Biochemist: A glutamate on a helix, ringed by aromatic and basic side chains from our nanobody, marks this site on the YCII-related domain-containing protein from Mobilicoccus.

The target is: MAFYVVTYHYRADPRIDEVRPRHREFLATLVERGVLRASGPLVGVEKPAAVLVCEAESAEAVETALADDPFRTEGILERSEITEWNPVIGVFAS

The starting nanobody is: DVQLQESGGGLVQAGGSLRLSCAASGSVDSFIVMGWWRQAPGKEREFVARIFGSGGKVLADSVKGRFTISIDSAENTLALQMNRLKPEDTAVYYCFALVRRLYWGQGTQVTVSS

Predicted starting complex, target first:
Amino acid sequence: MAFYVVTYHYRADPRIDEVRPRHREFLATLVERGVLRASGPLVGVEKPAAVLVCEAESAEAVETALADDPFRTEGILERSEITEWNPVIGVFAS
Amino acid sequence: DVQLQESGGGLVQAGGSLRLSCAASGSVDSFIVMGWWRQAPGKEREFVARIFGSGGKVLADSVKGRFTISIDSAENTLALQMNRLKPEDTAVYYCFALVRRLYWGQGTQVTVSS
């Protein structure tokens, strides 16, 4: 098991607000399974983006877990990145 | 903070019914999802049922048609009606709620004898 920081970069797409409720419900299922540990939008940035903190066996497992996110399947995301993260200090540190 | 307390578990013969309750102390007015997971001895925990703040409900395939999930907003209580119970339903049942954080109850034992 390892931690991963996922960054979502949004298209300028007018549908984002109508898809967001389904996106939130989808993410909620990952929270209850222990895969999604935290998420939220970046604030005060030029381009809309969000961060997700995931815990999984691999980056591939994170990609698989996020594959059905309505933001991904509806084409809301311009791109996303997954980076392995070592939480040395704080509530995620072991 | 939210505290969750399950009740209604016990021993029942196969084919019988039980109703589990989960009382929330604290605000769950804007919950994203509430529901139930279960864990049998020596097994991984298993999803049972969830209800979204939007009112949508999802049940695991293994319990569809037998279990019903509901919420009483006035009483701040989540319920799981379990009918036609089978020995395979024997487990500790845990209530959960996601508001901004994920909260779990302590669990209630359900034992179904053949």

Structural biologist: That is target Glu32, numbering each chain sequentially rather than by an antibody scheme. It forms a salt bridge with binder Arg50, hydrogen-bonds to framework Trp37 and lies against Phe96. The binder's CDR2 covers target Glu25 and Thr29, while CDR1 and CDR3 together cover Ala28 and Val31. All structures and binding changes here come from computation, not measurement.

Biochemist: Is F52V likely to hurt the interaction with the target?

Structural biologist: Yes, it is predicted to hurt badly. Binder Phe52 in CDR2 rests against target Glu25 and Thr29, and with valine the nanobody cannot be placed reliably. The short, branched side chain probably cannot cover the surface the ring does. The starting design remains the current lead.

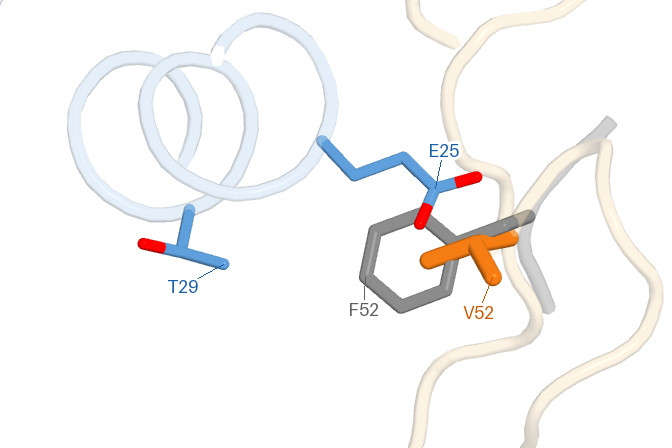
F52V beside target Glu25 and Thr29, with the old side chain gray, the new one orange and target residues blue. These views use one predicted model apiece and draw its polar contacts as dashes; the text counts only contacts that most of the models share.

Biochemist: Is G56R a swap I'd regret ordering?

Structural biologist: No, predicted binding improves. Gly56 in CDR2 has no stable contact, whereas arginine reaches target Glu25 and forms a salt bridge. That acid already accepts a hydrogen bond from binder Ser54, and giving it a charged partner plausibly explains the gain. This variant becomes the current lead.

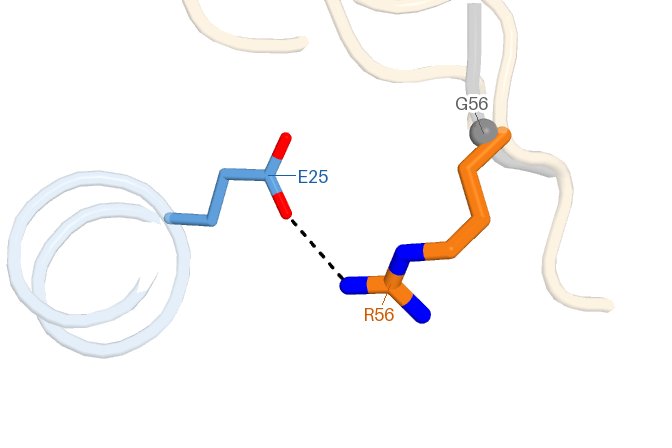
G56R with target Glu25.

Biochemist: Say what R56H, L98N and L102W do together.

Structural biologist: They loosen the modelled interaction greatly, leaving no dependable pose. Histidine is shorter than arginine and mostly neutral, so it probably gives up the bridge to target Glu25. In CDR3, asparagine puts a polar group where Leu98 meets target Ala28 and Val31, and tryptophan adds bulk where Leu102 meets Val31. Any of them could be responsible.

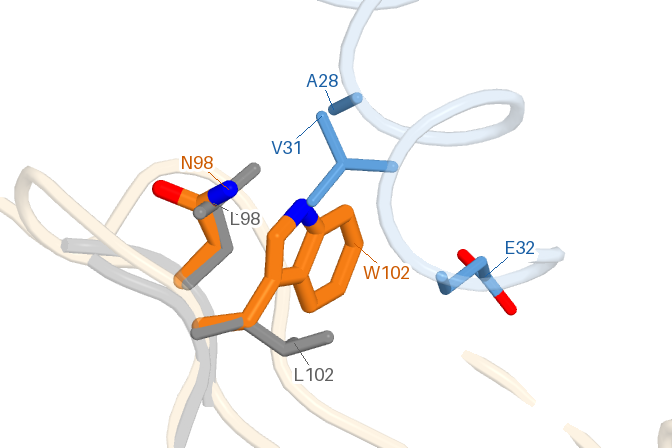
L102W and L98N laid onto the earlier design's pose, near target Ala28, Val31 and Glu32.

Biochemist: How would V33I, G53S and L98F change engagement?

Structural biologist: They weaken it in the prediction. Binder Ile33 in CDR1 keeps target Ala28 and adds Glu32, Phe98 keeps leucine's partners, and Ser53 in CDR2 makes no lasting contact. Binder Ile32 gains contact with target Glu25 and Ala28, but Ser54 loses its hydrogen bond to Glu25. The larger side chains may shift the fit.

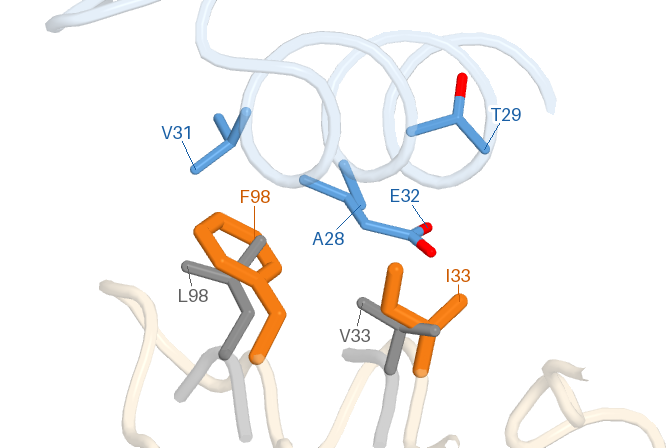
V33I and L98F with target Ala28, Thr29, Val31 and Glu32.

Biochemist: Are I32L, R101T and L102I likely to hurt?

Structural biologist: No, they are expected to help. In CDR1, Leu32 keeps isoleucine's contact with target Arg24 and also reaches Ala28. In CDR3, Ile102 still sits on target Val31, and position 101 has no steady partner either way. The added nonpolar contact is a plausible reason, though no swap is isolated. All three enter the current lead.

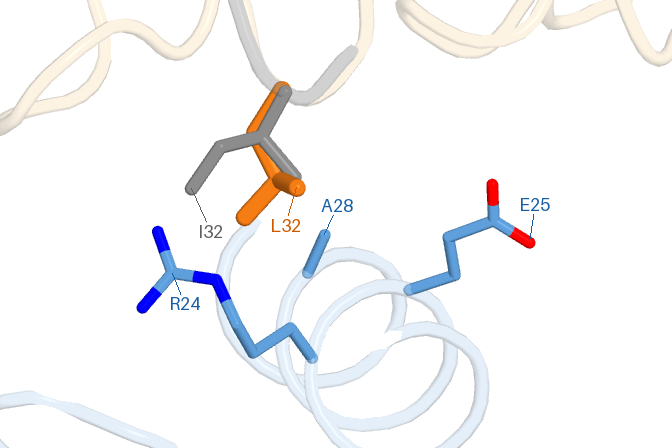
I32L with target Arg24, Glu25 and Ala28.

Biochemist: Would I regret ordering F52Y?

Structural biologist: Probably, since computed binding gets worse. Tyrosine still lies against target Glu25 but no longer against Thr29. The ring is retained, so I infer that the extra hydroxyl is awkward to accommodate here. Phe52 stays.

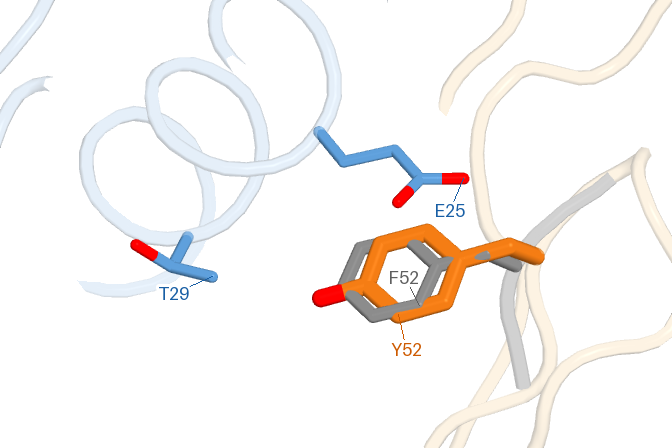
F52Y with target Glu25 and Thr29.

Biochemist: Tell me what V33D, L98F and I102P do to the interaction.

Structural biologist: They are predicted to loosen it severely, and no trustworthy complex emerges. The original residues cover target Ala28 and Val31. Aspartate brings a charge to that nonpolar patch, phenylalanine adds bulk and proline constrains the CDR3 backbone, so there are several possible causes.

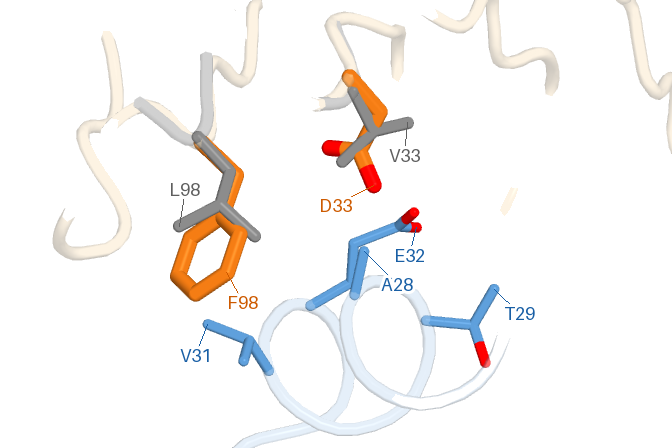
L98F and V33D laid onto the earlier design's pose, near target Ala28, Thr29, Val31 and Glu32.

Biochemist: How would S30D change engagement?

Structural biologist: Modelled engagement is about unchanged. Neither serine nor aspartate at this CDR1 position touches the target consistently, so the new charge seems to have nothing to act on. The current lead keeps serine.

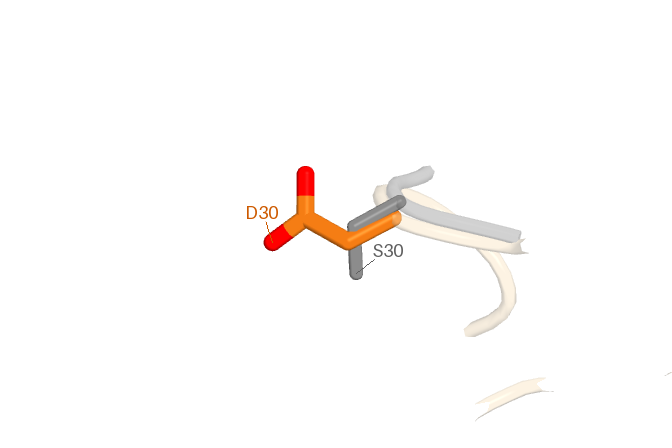
S30D, with no target residue close enough to draw.

Biochemist: Could L32A, F52Y and I102V hurt the interaction?

Structural biologist: Yes, the predicted loss is large, and the pose becomes uncertain. Alanine trims the side chain that meets target Arg24 and Ala28, and valine trims the one on Val31. F52Y is unfavorable alone, and thinner packing on both flanks probably compounds that.

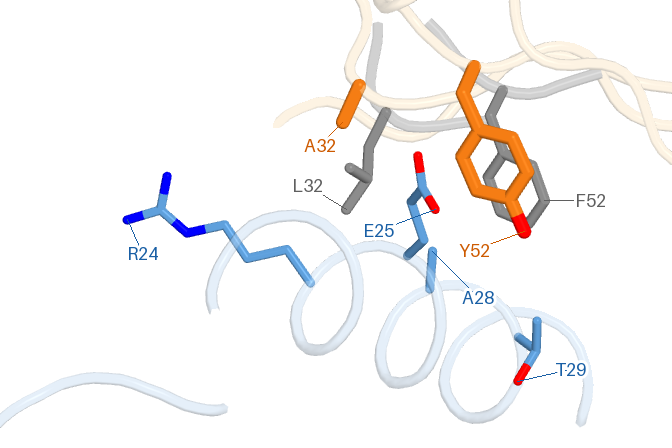
F52Y and L32A with target Arg24, Glu25, Ala28 and Thr29.

Biochemist: Is K57I something I'd regret, binding-wise?

Structural biologist: Not really, as computed binding is about the same. Although it neighbors binder Arg56 in CDR2, position 57 has no regular target contact as lysine or isoleucine. The swap is not carried forward.

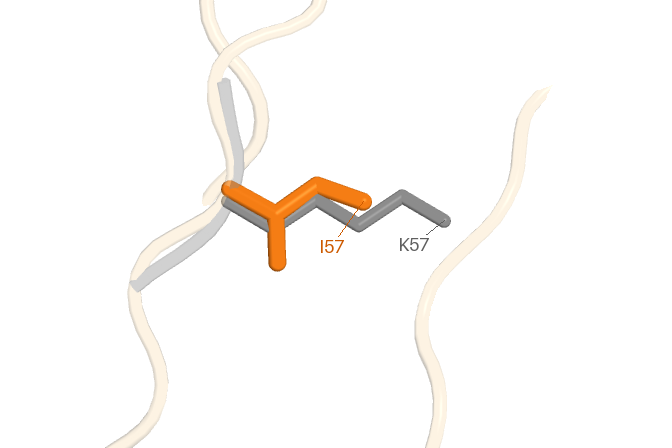
K57I, with no target residue near enough to show.

Biochemist: Say what R50K, S54N and L98F do.

Structural biologist: They loosen the predicted interaction sharply, with no convincing pose. Binder Arg50 bridges to target Glu32 and lies against Thr29, and lysine keeps its charge but lacks its flat, multiply hydrogen-bonding tip. The other swaps alter the hydrogen-bond donor to target Glu25 and the cover over Ala28 and Val31, so I cannot blame lysine alone.

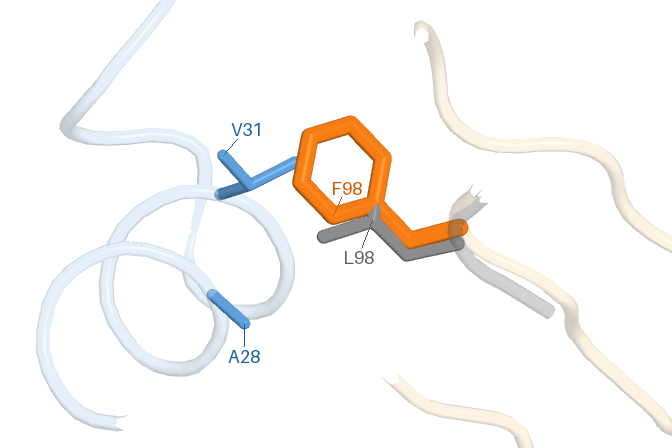
L98F with target Ala28 and Val31.

Biochemist: How would L32K, F52P and R56K affect engagement?

Structural biologist: They weaken it greatly in the model, which finds no reliable placement. Lys32 puts a charge where leucine touches target Arg24, possibly repelling it. Proline removes the ring over target Glu25 and Thr29 and may distort CDR2, while Lys56 changes the geometry available for the Glu25 bridge.

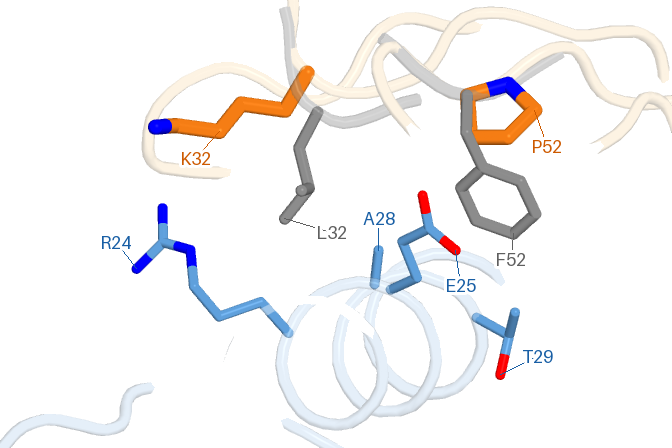
L32K and F52P laid onto the earlier design's pose, near target Arg24, Glu25, Ala28 and Thr29.

Biochemist: Are S30D, V33A and V58T likely to hurt?

Structural biologist: No, they should help, by the prediction. Binder Val33 rests on target Ala28, whereas Ala33 only grazes Ala28 and Glu32. Positions 30 and 58, the latter in CDR2, make no steady contact before or after, and binder Phe52 loses target Thr29. These contacts don't explain the gain, and S30D alone is about neutral. All three join the current lead.

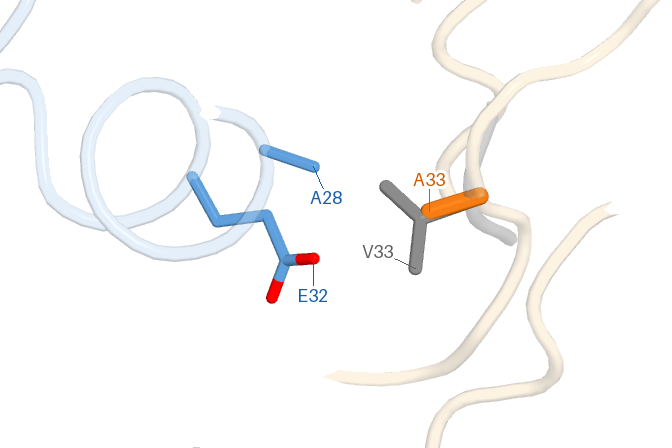
V33A with target Ala28 and Glu32.

Biochemist: Would I regret ordering I102K?

Structural biologist: Probably, because predicted binding gets far worse. Binder Ile102 now touches target Val31 and Glu32. Lysine keeps Val31 and hydrogen-bonds to its backbone but loses Glu32, while binder Phe52 regains target Thr29. The new contacts apparently cannot repay the cost of replacing a branched hydrophobic group with a charge that prefers water.

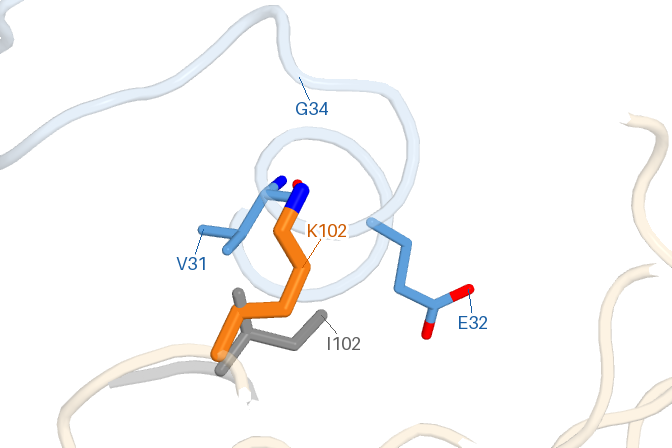
I102K with target Val31, Glu32 and Gly34.

Biochemist: Tell me what S54Y, R56K and L98I do to the interaction.

Structural biologist: They loosen it in the model. Tyr54 keeps the hydrogen bond to target Glu25 and adds packing there, Lys56 keeps the salt bridge, and Ile98 still covers target Ala28 and Val31. With every partner preserved, the contacts leave the loss unexplained. The current lead stands.

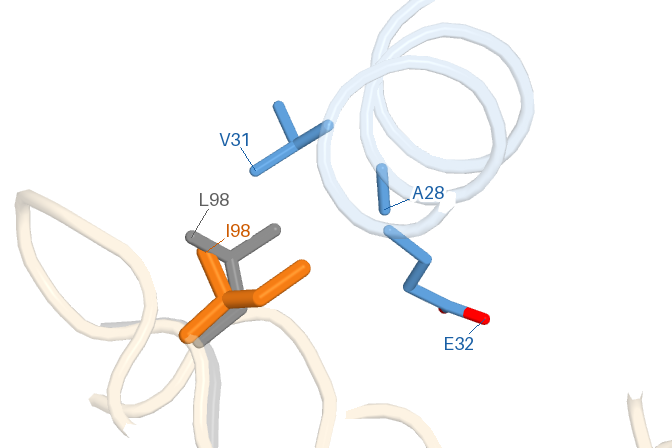
L98I with target Ala28, Val31 and Glu32.

Biochemist: How would L32P change engagement?

Structural biologist: It weakens predicted engagement greatly. Leucine spans target Arg24 and Ala28, and proline holds neither. Lost packing is the likely cause, perhaps along with a change in the shape of CDR1.

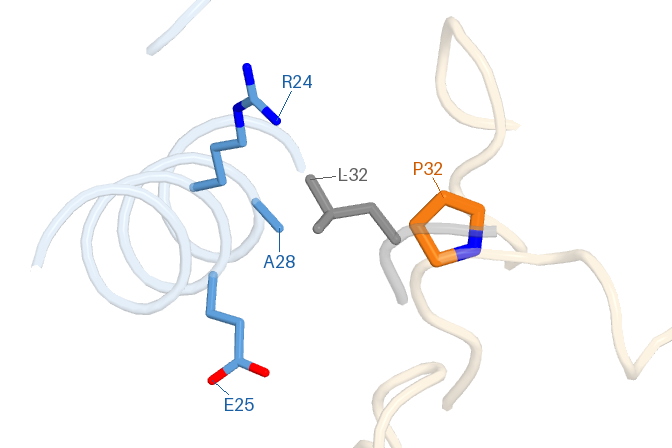
L32P with target Arg24, Glu25 and Ala28.

Biochemist: Is the variant with R50K, S54Y and R56Y likely to hurt binding?

Structural biologist: Yes, a large loss is expected, and the binder has no settled pose. All three positions serve the target's glutamates, Arg50 at Glu32, and Ser54 and Arg56 at Glu25. Tyr56 cannot form a salt bridge, and two new rings may crowd CDR2, though the effects can't be separated.

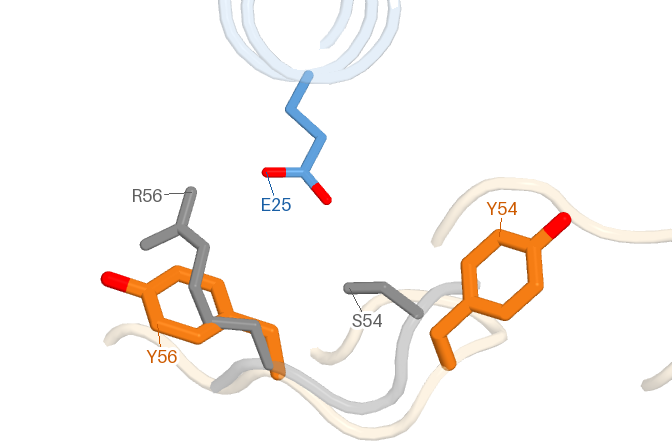
S54Y and R56Y laid onto the earlier design's pose, near target Glu25.

Biochemist: Is F96K a swap I'd regret?

Structural biologist: Probably, as computed binding is much worse. Phe96 in CDR3 presses against target Glu32, while lysine hardly reaches it and forms no salt bridge. Binder Trp37 also loses its hydrogen bond to target Glu32 and its contact with Arg33, and binder Leu32 loses target Ala28. The ring seems to support the surrounding interface in a way a complementary charge cannot.

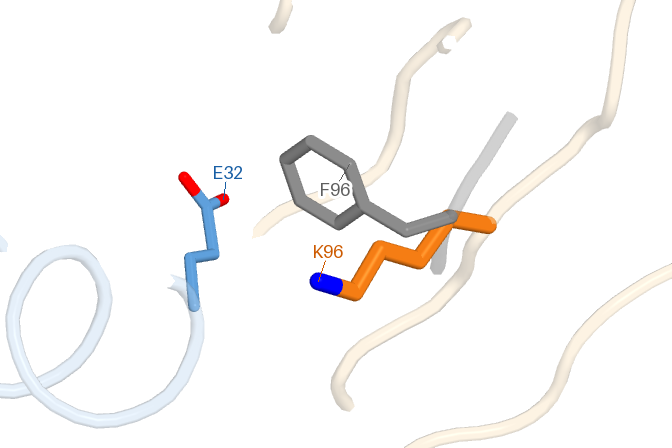
F96K with target Glu32.

Biochemist: Which design comes out best overall?

Structural biologist: The one carrying S30D, I32L, V33A, G56R, V58T, R101T and L102I. It is predicted to bind far better than the start, with a confidently modelled interface.

Its sequence is: DVQLQESGGGLVQAGGSLRLSCAASGSVDDFLAMGWWRQAPGKEREFVARIFGSGRKTLADSVKGRFTISIDSAENTLALQMNRLKPEDTAVYYCFALVRTIYWGQGTQVTVSS

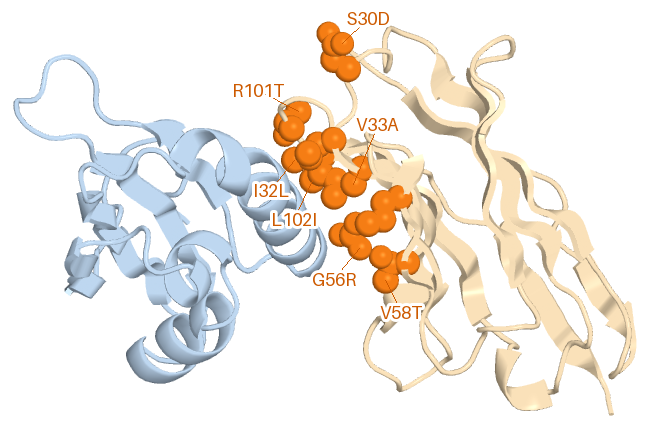
The whole final complex, target pale blue and binder pale orange, with side chains that differ from the start as orange spheres.

Biochemist: So what does this target want from a binder?

Structural biologist: The predictions favor partners for both glutamates and nonpolar cover alongside them. Around target Glu32, that means binder Arg50 for charge, Trp37 for a hydrogen bond and Phe96 for packing. Target Glu25 gets a similar trio in Arg56, Ser54 and Phe52, where phenylalanine beats both valine and tyrosine.

Medium aliphatic side chains suit the rest: binder Leu32 on target Arg24 and Ala28, Leu98 on Ala28 and Val31, and Ile102 on Val31 and Glu32. Alanine suffices at binder position 33, though it appears only alongside other swaps, as do all changes at 50, 54 and 98. The single swaps at noncontacting positions 30 and 57 matter little.

The predictions disfavor proline at binder position 32 and lysine in place of the hydrophobic residues at 96 or 102, even with an acid nearby. Added positive charge appears to pay where it reaches a glutamate without sacrificing packing, as at position 56.